The surface this nanobody covered on a YolD-like family protein from Bacillaceae ran from a cluster of glutamates at the end of a helix to a patch of strands and loops, where hydrophobic side chains lay among lysines.

Target sequence: MAKKEIASKKKEPKHPSRDEFELEELAATLTEAMEEEVYKTFSVYKHDEPLSGMVIKMDANTKLIHIKDKFMNVHKIHFLDILNVSLVEG

Starting nanobody (VHH): QVQLVESGGGMVQPGGSLRLSCAASGFTIEDYIASWVRRAPGKGPEWVSTITPKNGRTNYADSVKGRFTISRDNAKNTLYLQMNSLKPEDTALYYCAAFNTGGDENHWGQGTQVTVSS

Co-folded model of the target and the binder:
Amino acid sequence: MAKKEIASKKKEPKHPSRDEFELEELAATLTEAMEEEVYKTFSVYKHDEPLSGMVIKMDANTKLIHIKDKFMNVHKIHFLDILNVSLVEG
Amino acid sequence: QVQLVESGGGMVQPGGSLRLSCAASGFTIEDYIASWVRRAPGKGPEWVSTITPKNGRTNYADSVKGRFTISRDNAKNTLYLQMNSLKPEDTALYYCAAFNTGGDENHWGQGTQVTVSS
């Protein structure tokens, strides 16, 4: 049975479910990456391709993680949408 | 007035060396993520190298690793790219860029041409 509904403007992406321990580990990983000024590869929920960049800000009020790519574009990704953080080129 | 001015480009034979400079004015380059990006004729932008503000970490594209060195002289407010063992595929317009980590502010230079050919 195929879904035929078109998402409305109120239909925001659902965040994947993860327990508190997993979320605490993610926050620590992002904080360390920001403090160390290192590039990471981010798997982002509902994004087709991974994002490579450096964490430049973690905004607690909006829950947005600001990630600067190598071409100086800033990507503002909701904390709960970051699925995996790995090393750039290993 | 905020400005980045590249210099040091030119024509060089394969295997040669060049040192590019990027003089910053109107802001302190040390406080910015600073990068070199190049654009070869008919191609899109290719990231070359970055140096970070706090820790001075350097990162390089695989195509230049071991041959190019990014550095900065904070007293002169200037970013450098030392390019050794140059190859024809390094031929491009080289831009410096700076982004402050506390804001959404990007600065780009006008570019300096590097041509590597016999």
């Amino acid at each position: 049975m195929a879904k035929k509904e078109i998402a409305s403007k109120k239909k925001e992406p659902k965040h994947p479910s993860r327990d508190e321990f997993e979320l605490e580990e993610l926050a620590a990983t992002l904080t360390e990456a920001m403090e160390e000024e290192v590039y990471k590869t981010f798997s982002v929920y509902k994004h087709d391709e991974p994002l490579s960049g450096m964490v430049i800000k973690m905004d607690a009020n909006t829950k947005l993680i600001h990630i600067k790519d190598k071409f100086m574009n800033v990507h503002k990704i909701h904390f709960l949408d970051i699925l995996n953080v790995s090393l750039v080129e290993g | 007035q905020v400005q980045l001015v590249e210099s040091g480009g030119g024509m060089v034979q394969p295997g040669g060396s060049l040192r590019l400079s990027c003089a910053a004015s109107g802001f302190t380059i040390e406080d910015y993520i600073a990068s070199w990006v190049r654009r070869a004729p008919g191609k899109g932008p290719e990231w070359v190298s970055t140096i970070t503000p706090k820790n001075g970490r350097t990162n390089y594209a695989d195509s230049v690793k071991g041959r190019f060195t990014i550095s900065r002289d904070n007293a002169k407010n200037t970013l450098y790219l030392q390019m050794n063992s140059l190859k024809p595929e390094d031929t491009a317009l080289y831009y410096c860029a700076a982004f402050n980590t506390g804001g959404d502010e990007n600065h780009w230079g006008q570019g300096t041409q590097v041509t590597v050919s016999s």

Every structure and outcome here reflects a computer prediction of the interface, with nothing measured in a lab. Residues are numbered sequentially along each chain, without an antibody scheme. "The template" means the best design at the time, initially the starting nanobody.

The first design carried p.Tyr32Arg + p.Phe99Tyr. Tyr32 in CDR1 had no lasting contact with the target, while Phe99 in CDR3 lay against target Ile56, Lys68, Met72 and Val74. The modelled interface improved, and this became the template. Tyr99 kept those contacts except Met72, and Arg32 found no steady partner. Added positive charge may have suited the target's acidic region, but the contacts did not explain the gain.

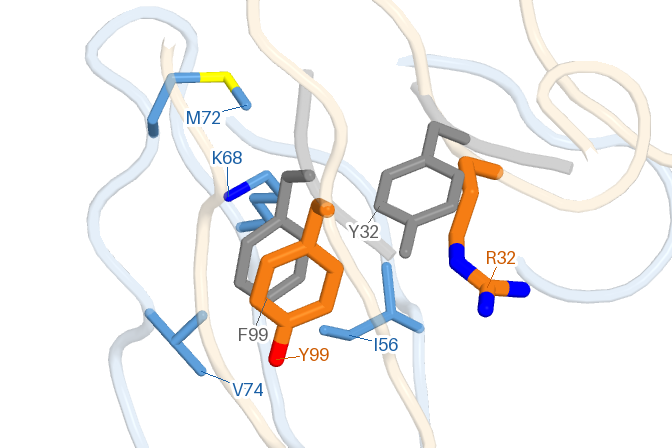
Close-up of p.Tyr32Arg + p.Phe99Tyr, with old side chains gray, new ones orange, and target Ile56, Lys68, Met72 and Val74 blue. These views use one predicted model apiece and draw its polar contacts as dashes; some don't hold up in repeat predictions, and the text doesn't count them.

Next came p.Pro53Ala + p.Arg57Lys in CDR2. Pro53 rested on target Glu37, and Arg57 touched target Val38 while forming a salt bridge to Glu36 and a hydrogen bond to its backbone. The pair was predicted to be tolerated, leaving the template unchanged. Lys57 preserved both links to target Glu36 but lost Val38, and the Ala53 backbone hydrogen-bonded to target Glu37. Keeping the positive charge probably preserved much of the arginine's role.

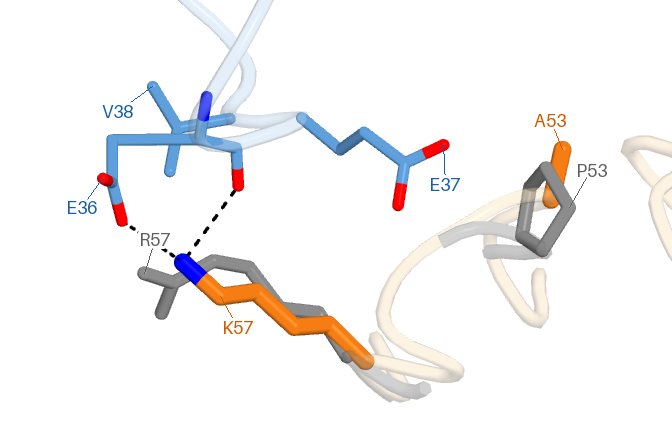
The changes p.Pro53Ala + p.Arg57Lys, with target Glu36, Glu37 and Val38.

In p.Lys54Arg + p.Tyr99Phe, the CDR2 lysine had leaned on target Glu37 and hydrogen-bonded to it through its own backbone, while Tyr99 had touched target Ile56, Lys68 and Val74. The modelled interface deteriorated sharply. No reliable placement of the binder emerged, conservative as both changes were, so there were no new contacts to interpret.

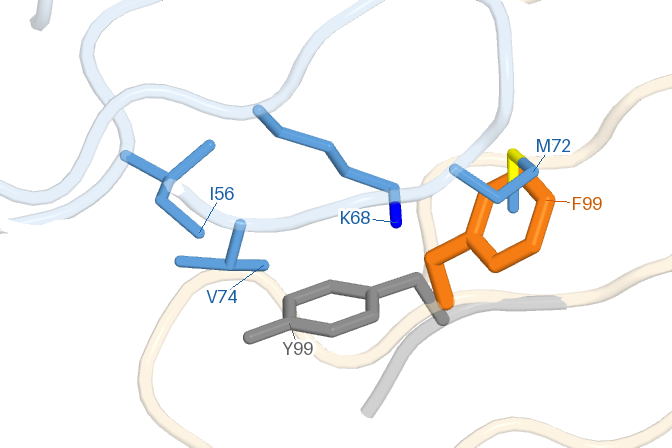
The p.Tyr99Phe change laid onto the template's pose, with target Ile56, Lys68, Met72 and Val74.

Then p.Tyr99Phe was made alone, removing the hydroxyl from the ring beside target Ile56, Lys68 and Val74. It was predicted to be severely damaging, again without a dependable pose. This change was thus sufficient to upset this template. Since the starting nanobody had docked with Phe99, the effect seemed to depend on the surrounding sequence.

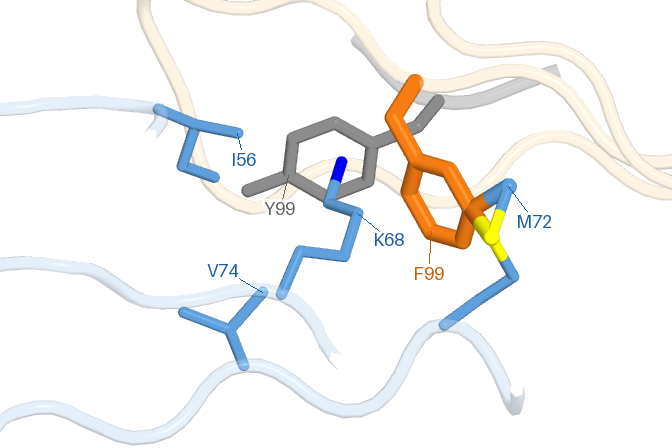
The p.Tyr99Phe change beside target Ile56, Lys68, Met72 and Val74.

With p.Lys54Tyr, an aromatic ring replaced the lysine that lay along target Glu37 and bonded to it through the backbone. The modelled interface deteriorated. Tyr54 only grazed that glutamate and the hydrogen bond was gone, suggesting that a flexible, positive side chain fitted this acidic spot better.

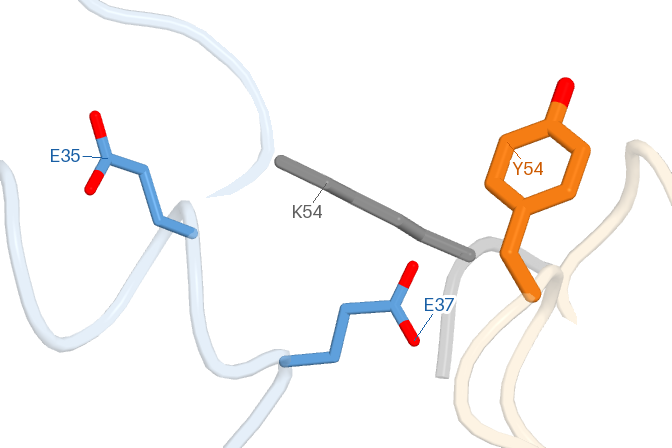
The p.Lys54Tyr change, with target Glu35 and Glu37.

One position along, p.Asn55Arg replaced an asparagine that hydrogen-bonded to the backbones of target Glu35 and Glu36 and, through its own backbone, to Glu37. This was predicted to be advantageous and was carried forward. Arg55 kept the bonds to target Glu35 and Glu37, exchanged the Glu36 backbone bond for a salt bridge, and lay against Glu36 and Glu37. Its reach and complementary charge probably accounted for the gain.

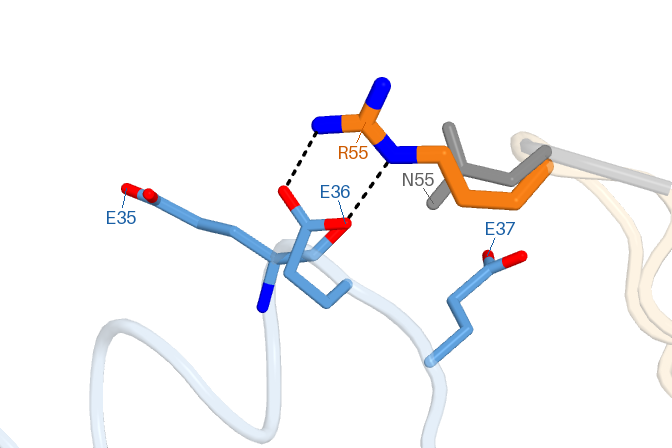
The p.Asn55Arg change, with target Glu35, Glu36 and Glu37.

The design p.Arg57Thr + p.Asn106Ala altered two loops. Arg57 had engaged target Glu36 and Val38, while Asn106 in CDR3 hydrogen-bonded to target Lys68 and the backbone of Met72, which it also touched. The predicted damage was large, and the binder could not be placed with confidence. Losing the salt bridge to target Glu36 was a plausible cause, although the two changes were not separated.

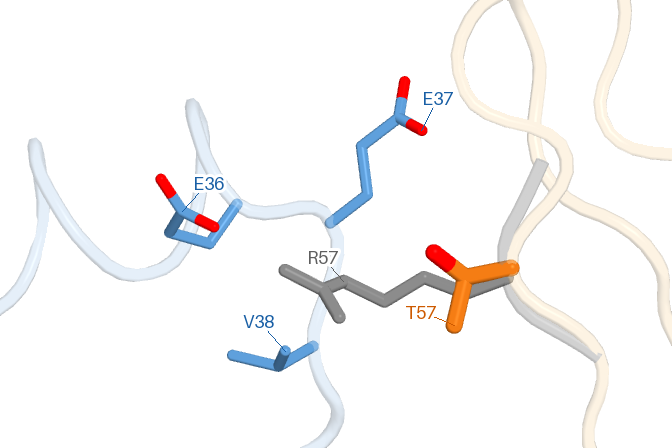
The p.Arg57Thr change laid onto the template's pose, with target Glu36, Glu37 and Val38.

Two aromatic residues entered with p.Ser35Phe + p.Pro53Tyr. Ser35 in CDR1 had sat against target Met72, and Pro53 against target Glu37. The modelled interface deteriorated greatly, leaving no trustworthy arrangement. Either ring might have crowded a space that had held a small residue.

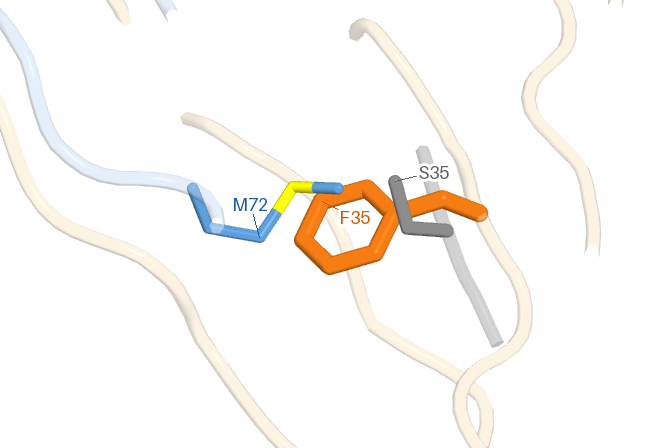
The p.Ser35Phe change, with target Met72.

In CDR3, p.Gly102Glu + p.Asp104Glu replaced a glycine with no steady target contact and an aspartate that formed a salt bridge to target Lys76. The modelled interface improved, and both changes joined the template. Glu104 retained the salt bridge, while Glu102 had no consistent partner. Longer reach or altered loop flexibility could have helped, but the contacts showed no clear reason.

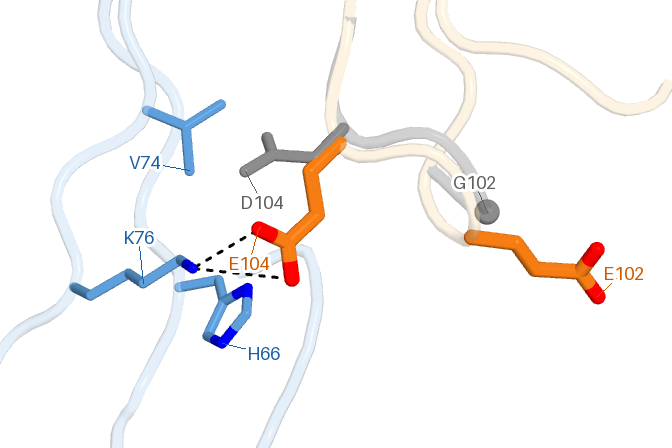
The changes p.Gly102Glu + p.Asp104Glu, with target His66, Val74 and Lys76.

Back in CDR2, p.Arg55Tyr + p.Asn59Gly replaced the arginine spanning target Glu35, Glu36 and Glu37 and the asparagine resting on target Tyr39. This was predicted to be damaging. Tyr55 still touched target Glu36 and Glu37 and kept its backbone bond to the latter, but the salt bridge and the bond to Glu35 disappeared. Gly59 no longer reached the target. Losses at either position could have contributed.

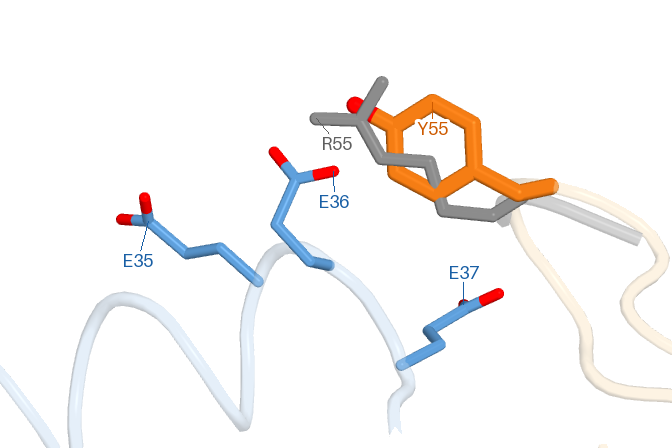
The p.Arg55Tyr change, with target Glu35, Glu36 and Glu37.

Three changes came together in p.Ser35Arg + p.Lys54Leu + p.Tyr99Ser. Ser35 had contacted target Met72, Lys54 target Glu37, and Tyr99 target Ile56, Lys68 and Val74. The modelled interface deteriorated severely, with no credible pose. Added bulk at binder position 35, lost charge at 54 and the missing ring at 99 were all possible causes.

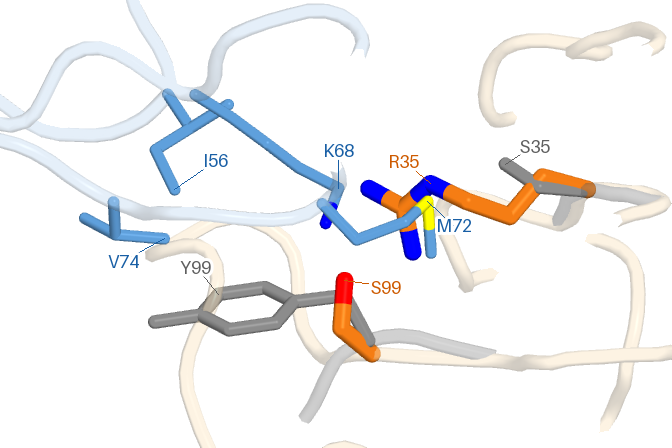
The changes p.Ser35Arg + p.Tyr99Ser laid onto the template's pose, with target Ile56, Lys68, Met72 and Val74.

The design p.Ser35Lys + p.Thr50Arg put long, basic side chains where Ser35 met target Met72 and where Thr50, in CDR2, brushed target Tyr39. It was predicted to be highly damaging, and the binder's position became uncertain. Crowding seemed a reasonable explanation: every larger residue tried at binder position 35 accompanied a steep decline, though always alongside other changes.

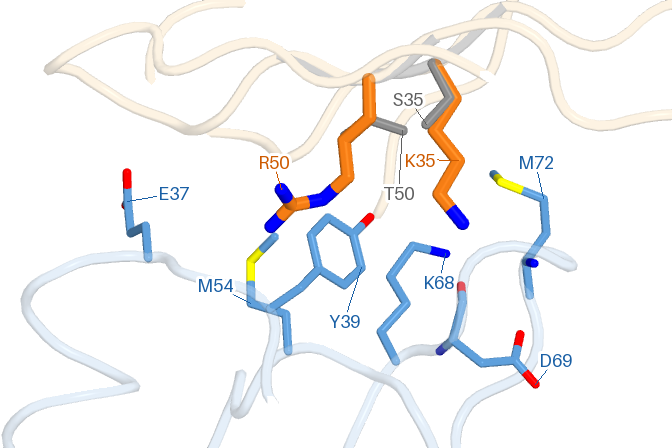
The changes p.Ser35Lys + p.Thr50Arg, with target Glu37, Tyr39, Met54, Lys68, Asp69 and Met72.

With p.Arg32Tyr + p.Arg57Thr, two arginines were replaced. Arg32 had no stable target partner, whereas Arg57 bonded to target Glu36 and touched Val38. The modelled interface deteriorated drastically and no convincing complex formed. Both designs with Thr57 had now fared badly while the one with Lys57 had held level, which pointed to a role for positive charge there without proving it.

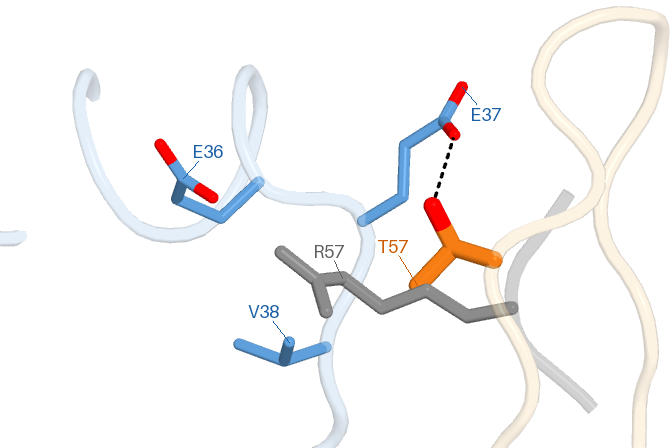
The p.Arg57Thr change, with target Glu36, Glu37 and Val38.

Next, p.Pro53Glu + p.Tyr99Phe changed the proline on target Glu37 and the tyrosine on target Ile56, Lys68 and Val74. The combination was predicted to be tolerated, and the template stayed as it was. Glu53 brought a like charge close to target Glu37, while Phe99 added target Met72 to the ring's contacts. Among other shifts, Thr50 gained a hydrogen bond to target Tyr39 and Glu104 lost its salt bridge. Gains and losses may have cancelled, but it was unclear why Phe99 was now accommodated.

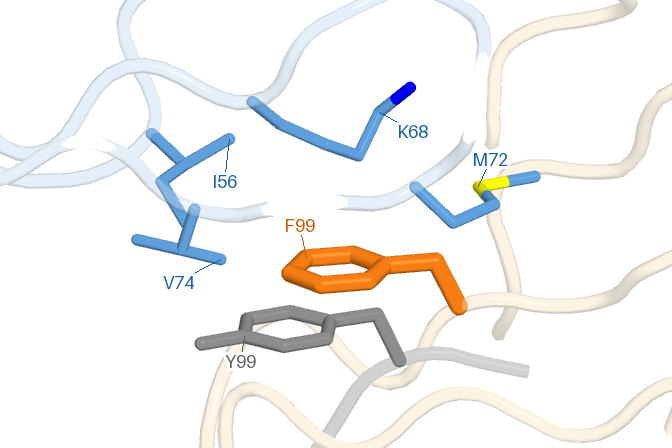
The p.Tyr99Phe change, with target Ile56, Lys68, Met72 and Val74.

The design p.Thr52Arg + p.Glu104Asp + p.Asn106Val involved both CDR2 and CDR3. Thr52 had hydrogen-bonded to target Glu37 and nestled against it and Met54. Glu104 had paired with target Lys76, and Asn106 had bonded to target Lys68 and the Met72 backbone. The prediction was one of heavy damage, with no settled pose. Since Asp104 had served in earlier templates, suspicion fell more on the bulky Arg52 or the branched Val106.

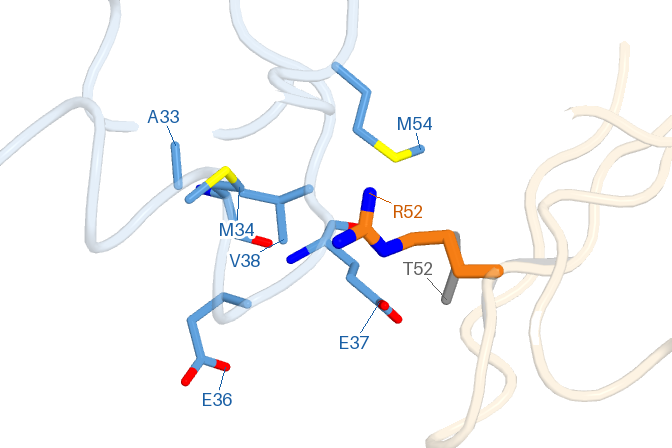
The p.Thr52Arg change laid onto the template's pose, with target Ala33, Met34, Glu36, Glu37, Val38 and Met54.

Within CDR3 came p.Tyr99Phe + p.Asn100Asp + p.Asn106Ala. Tyr99 had covered target Ile56, Lys68 and Val74, Asn100 had no regular contact, and Asn106 had hydrogen-bonded to target Lys68 and the Met72 backbone. The set was predicted to be advantageous and became the template. Phe99 kept the ring's contacts and, like Ala106, touched target Met72, while Asp100 had no steady partner. Binder Ile33 now met target Met54, and framework Val37 and Pro45 met target Phe71. Broader hydrophobic packing may have outweighed losses that included the Asn106 hydrogen bonds and the Glu104 salt bridge, though no single change could be credited.

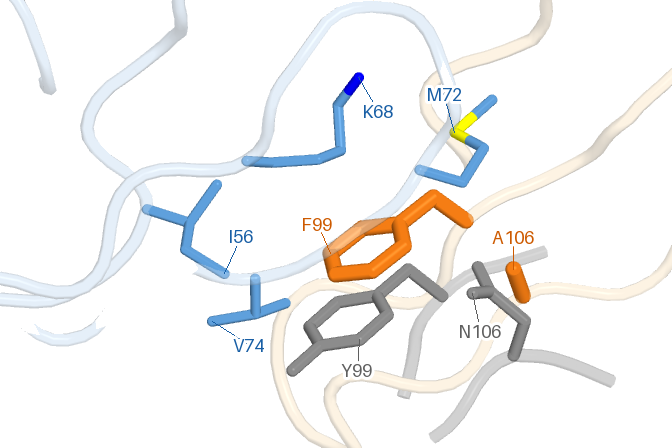
The changes p.Tyr99Phe + p.Asn106Ala, with target Ile56, Lys68, Met72 and Val74.

The change p.Glu104Phe replaced a glutamate that, in this template, lay against target Ile56, His66 and Val74 and hydrogen-bonded to the histidine. The modelled interface deteriorated. Phe104 touched target Ile56, Lys57 and His66, but lost Val74 and the hydrogen bond. The ring apparently could not make up for that polar interaction.

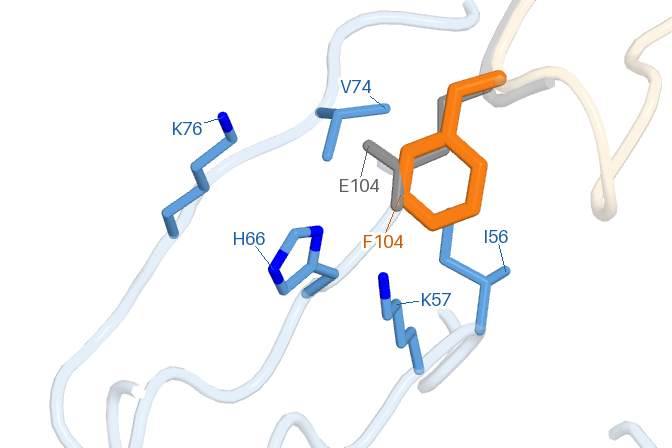
The p.Glu104Phe change, with target Ile56, Lys57, His66, Val74 and Lys76.

In p.Ile29Val + p.Lys54Arg, the CDR1 isoleucine had no persistent target contact, and Lys54 had touched target Glu37 and bonded to it through the backbone. The pair was predicted to be tolerated and was not carried forward. Arg54 kept the backbone bond, adding a salt bridge to target Glu37 and a hydrogen bond to the Glu35 backbone. These brought no evident benefit, perhaps because lysine already supplied the charge.

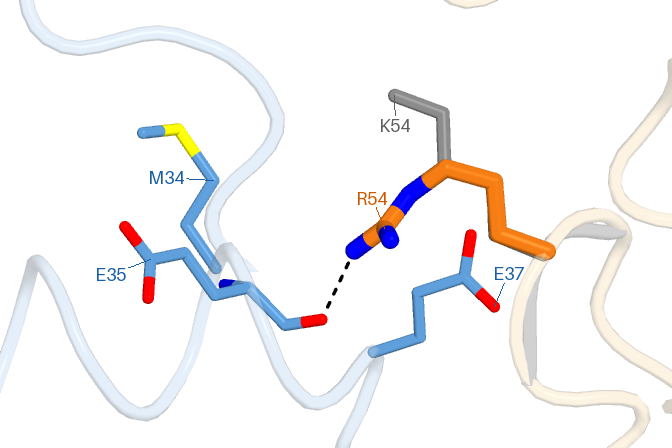
The p.Lys54Arg change, with target Met34, Glu35 and Glu37.

The best design overall was the sixteenth, whose modelled interface was confidently placed and greatly improved over the start. It carried p.Tyr32Arg + p.Asn55Arg + p.Asn100Asp + p.Gly102Glu + p.Asp104Glu + p.Asn106Ala, with position 99 back at its original phenylalanine.

Final sequence: QVQLVESGGGMVQPGGSLRLSCAASGFTIEDRIASWVRRAPGKGPEWVSTITPKRGRTNYADSVKGRFTISRDNAKNTLYLQMNSLKPEDTALYYCAAFDTEGEEAHWGQGTQVTVSS

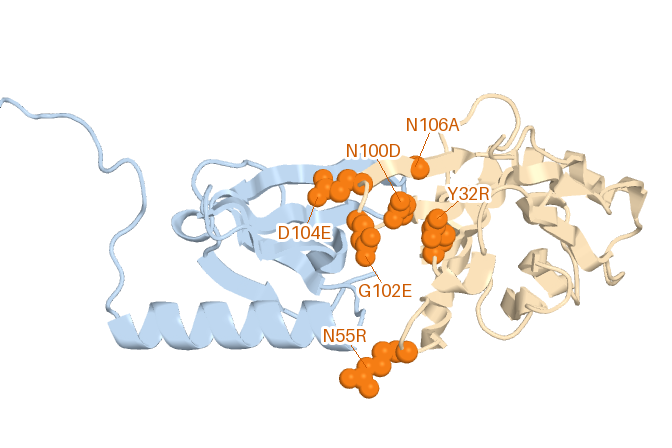
The whole final complex, with the target pale blue, the binder pale orange, and side chains that differ from the start as orange spheres.

Against target Glu35, Glu36 and Glu37, the predictions favored a positively charged CDR2: arginine at binder position 55, the one gain traced to a single change, and lysine or arginine at 54 and 57. Beside them, the small polar Thr50 and Thr52 hydrogen-bonded to target Tyr39 and Glu37, respectively.

Across the rest of the site, they favored mainly hydrophobic packing. An aromatic residue at binder position 99 covered target Ile56, Lys68 and Val74, with the choice of phenylalanine or tyrosine depending on the surrounding sequence. In the best design, Ala97, Phe99, Ala106 and Trp108 gathered around target Met72, and framework Val37, Pro45 and Trp47 around target Phe71. At binder position 104, glutamate bonding to target His66 was preferred to phenylalanine.

The predictions argued directly against tyrosine at binder position 54. On the weaker evidence of combined changes, they also discouraged bulky residues at 35, 50 and 52, tyrosine at 53, serine at 99, and giving up the positive charge at 55 or 57.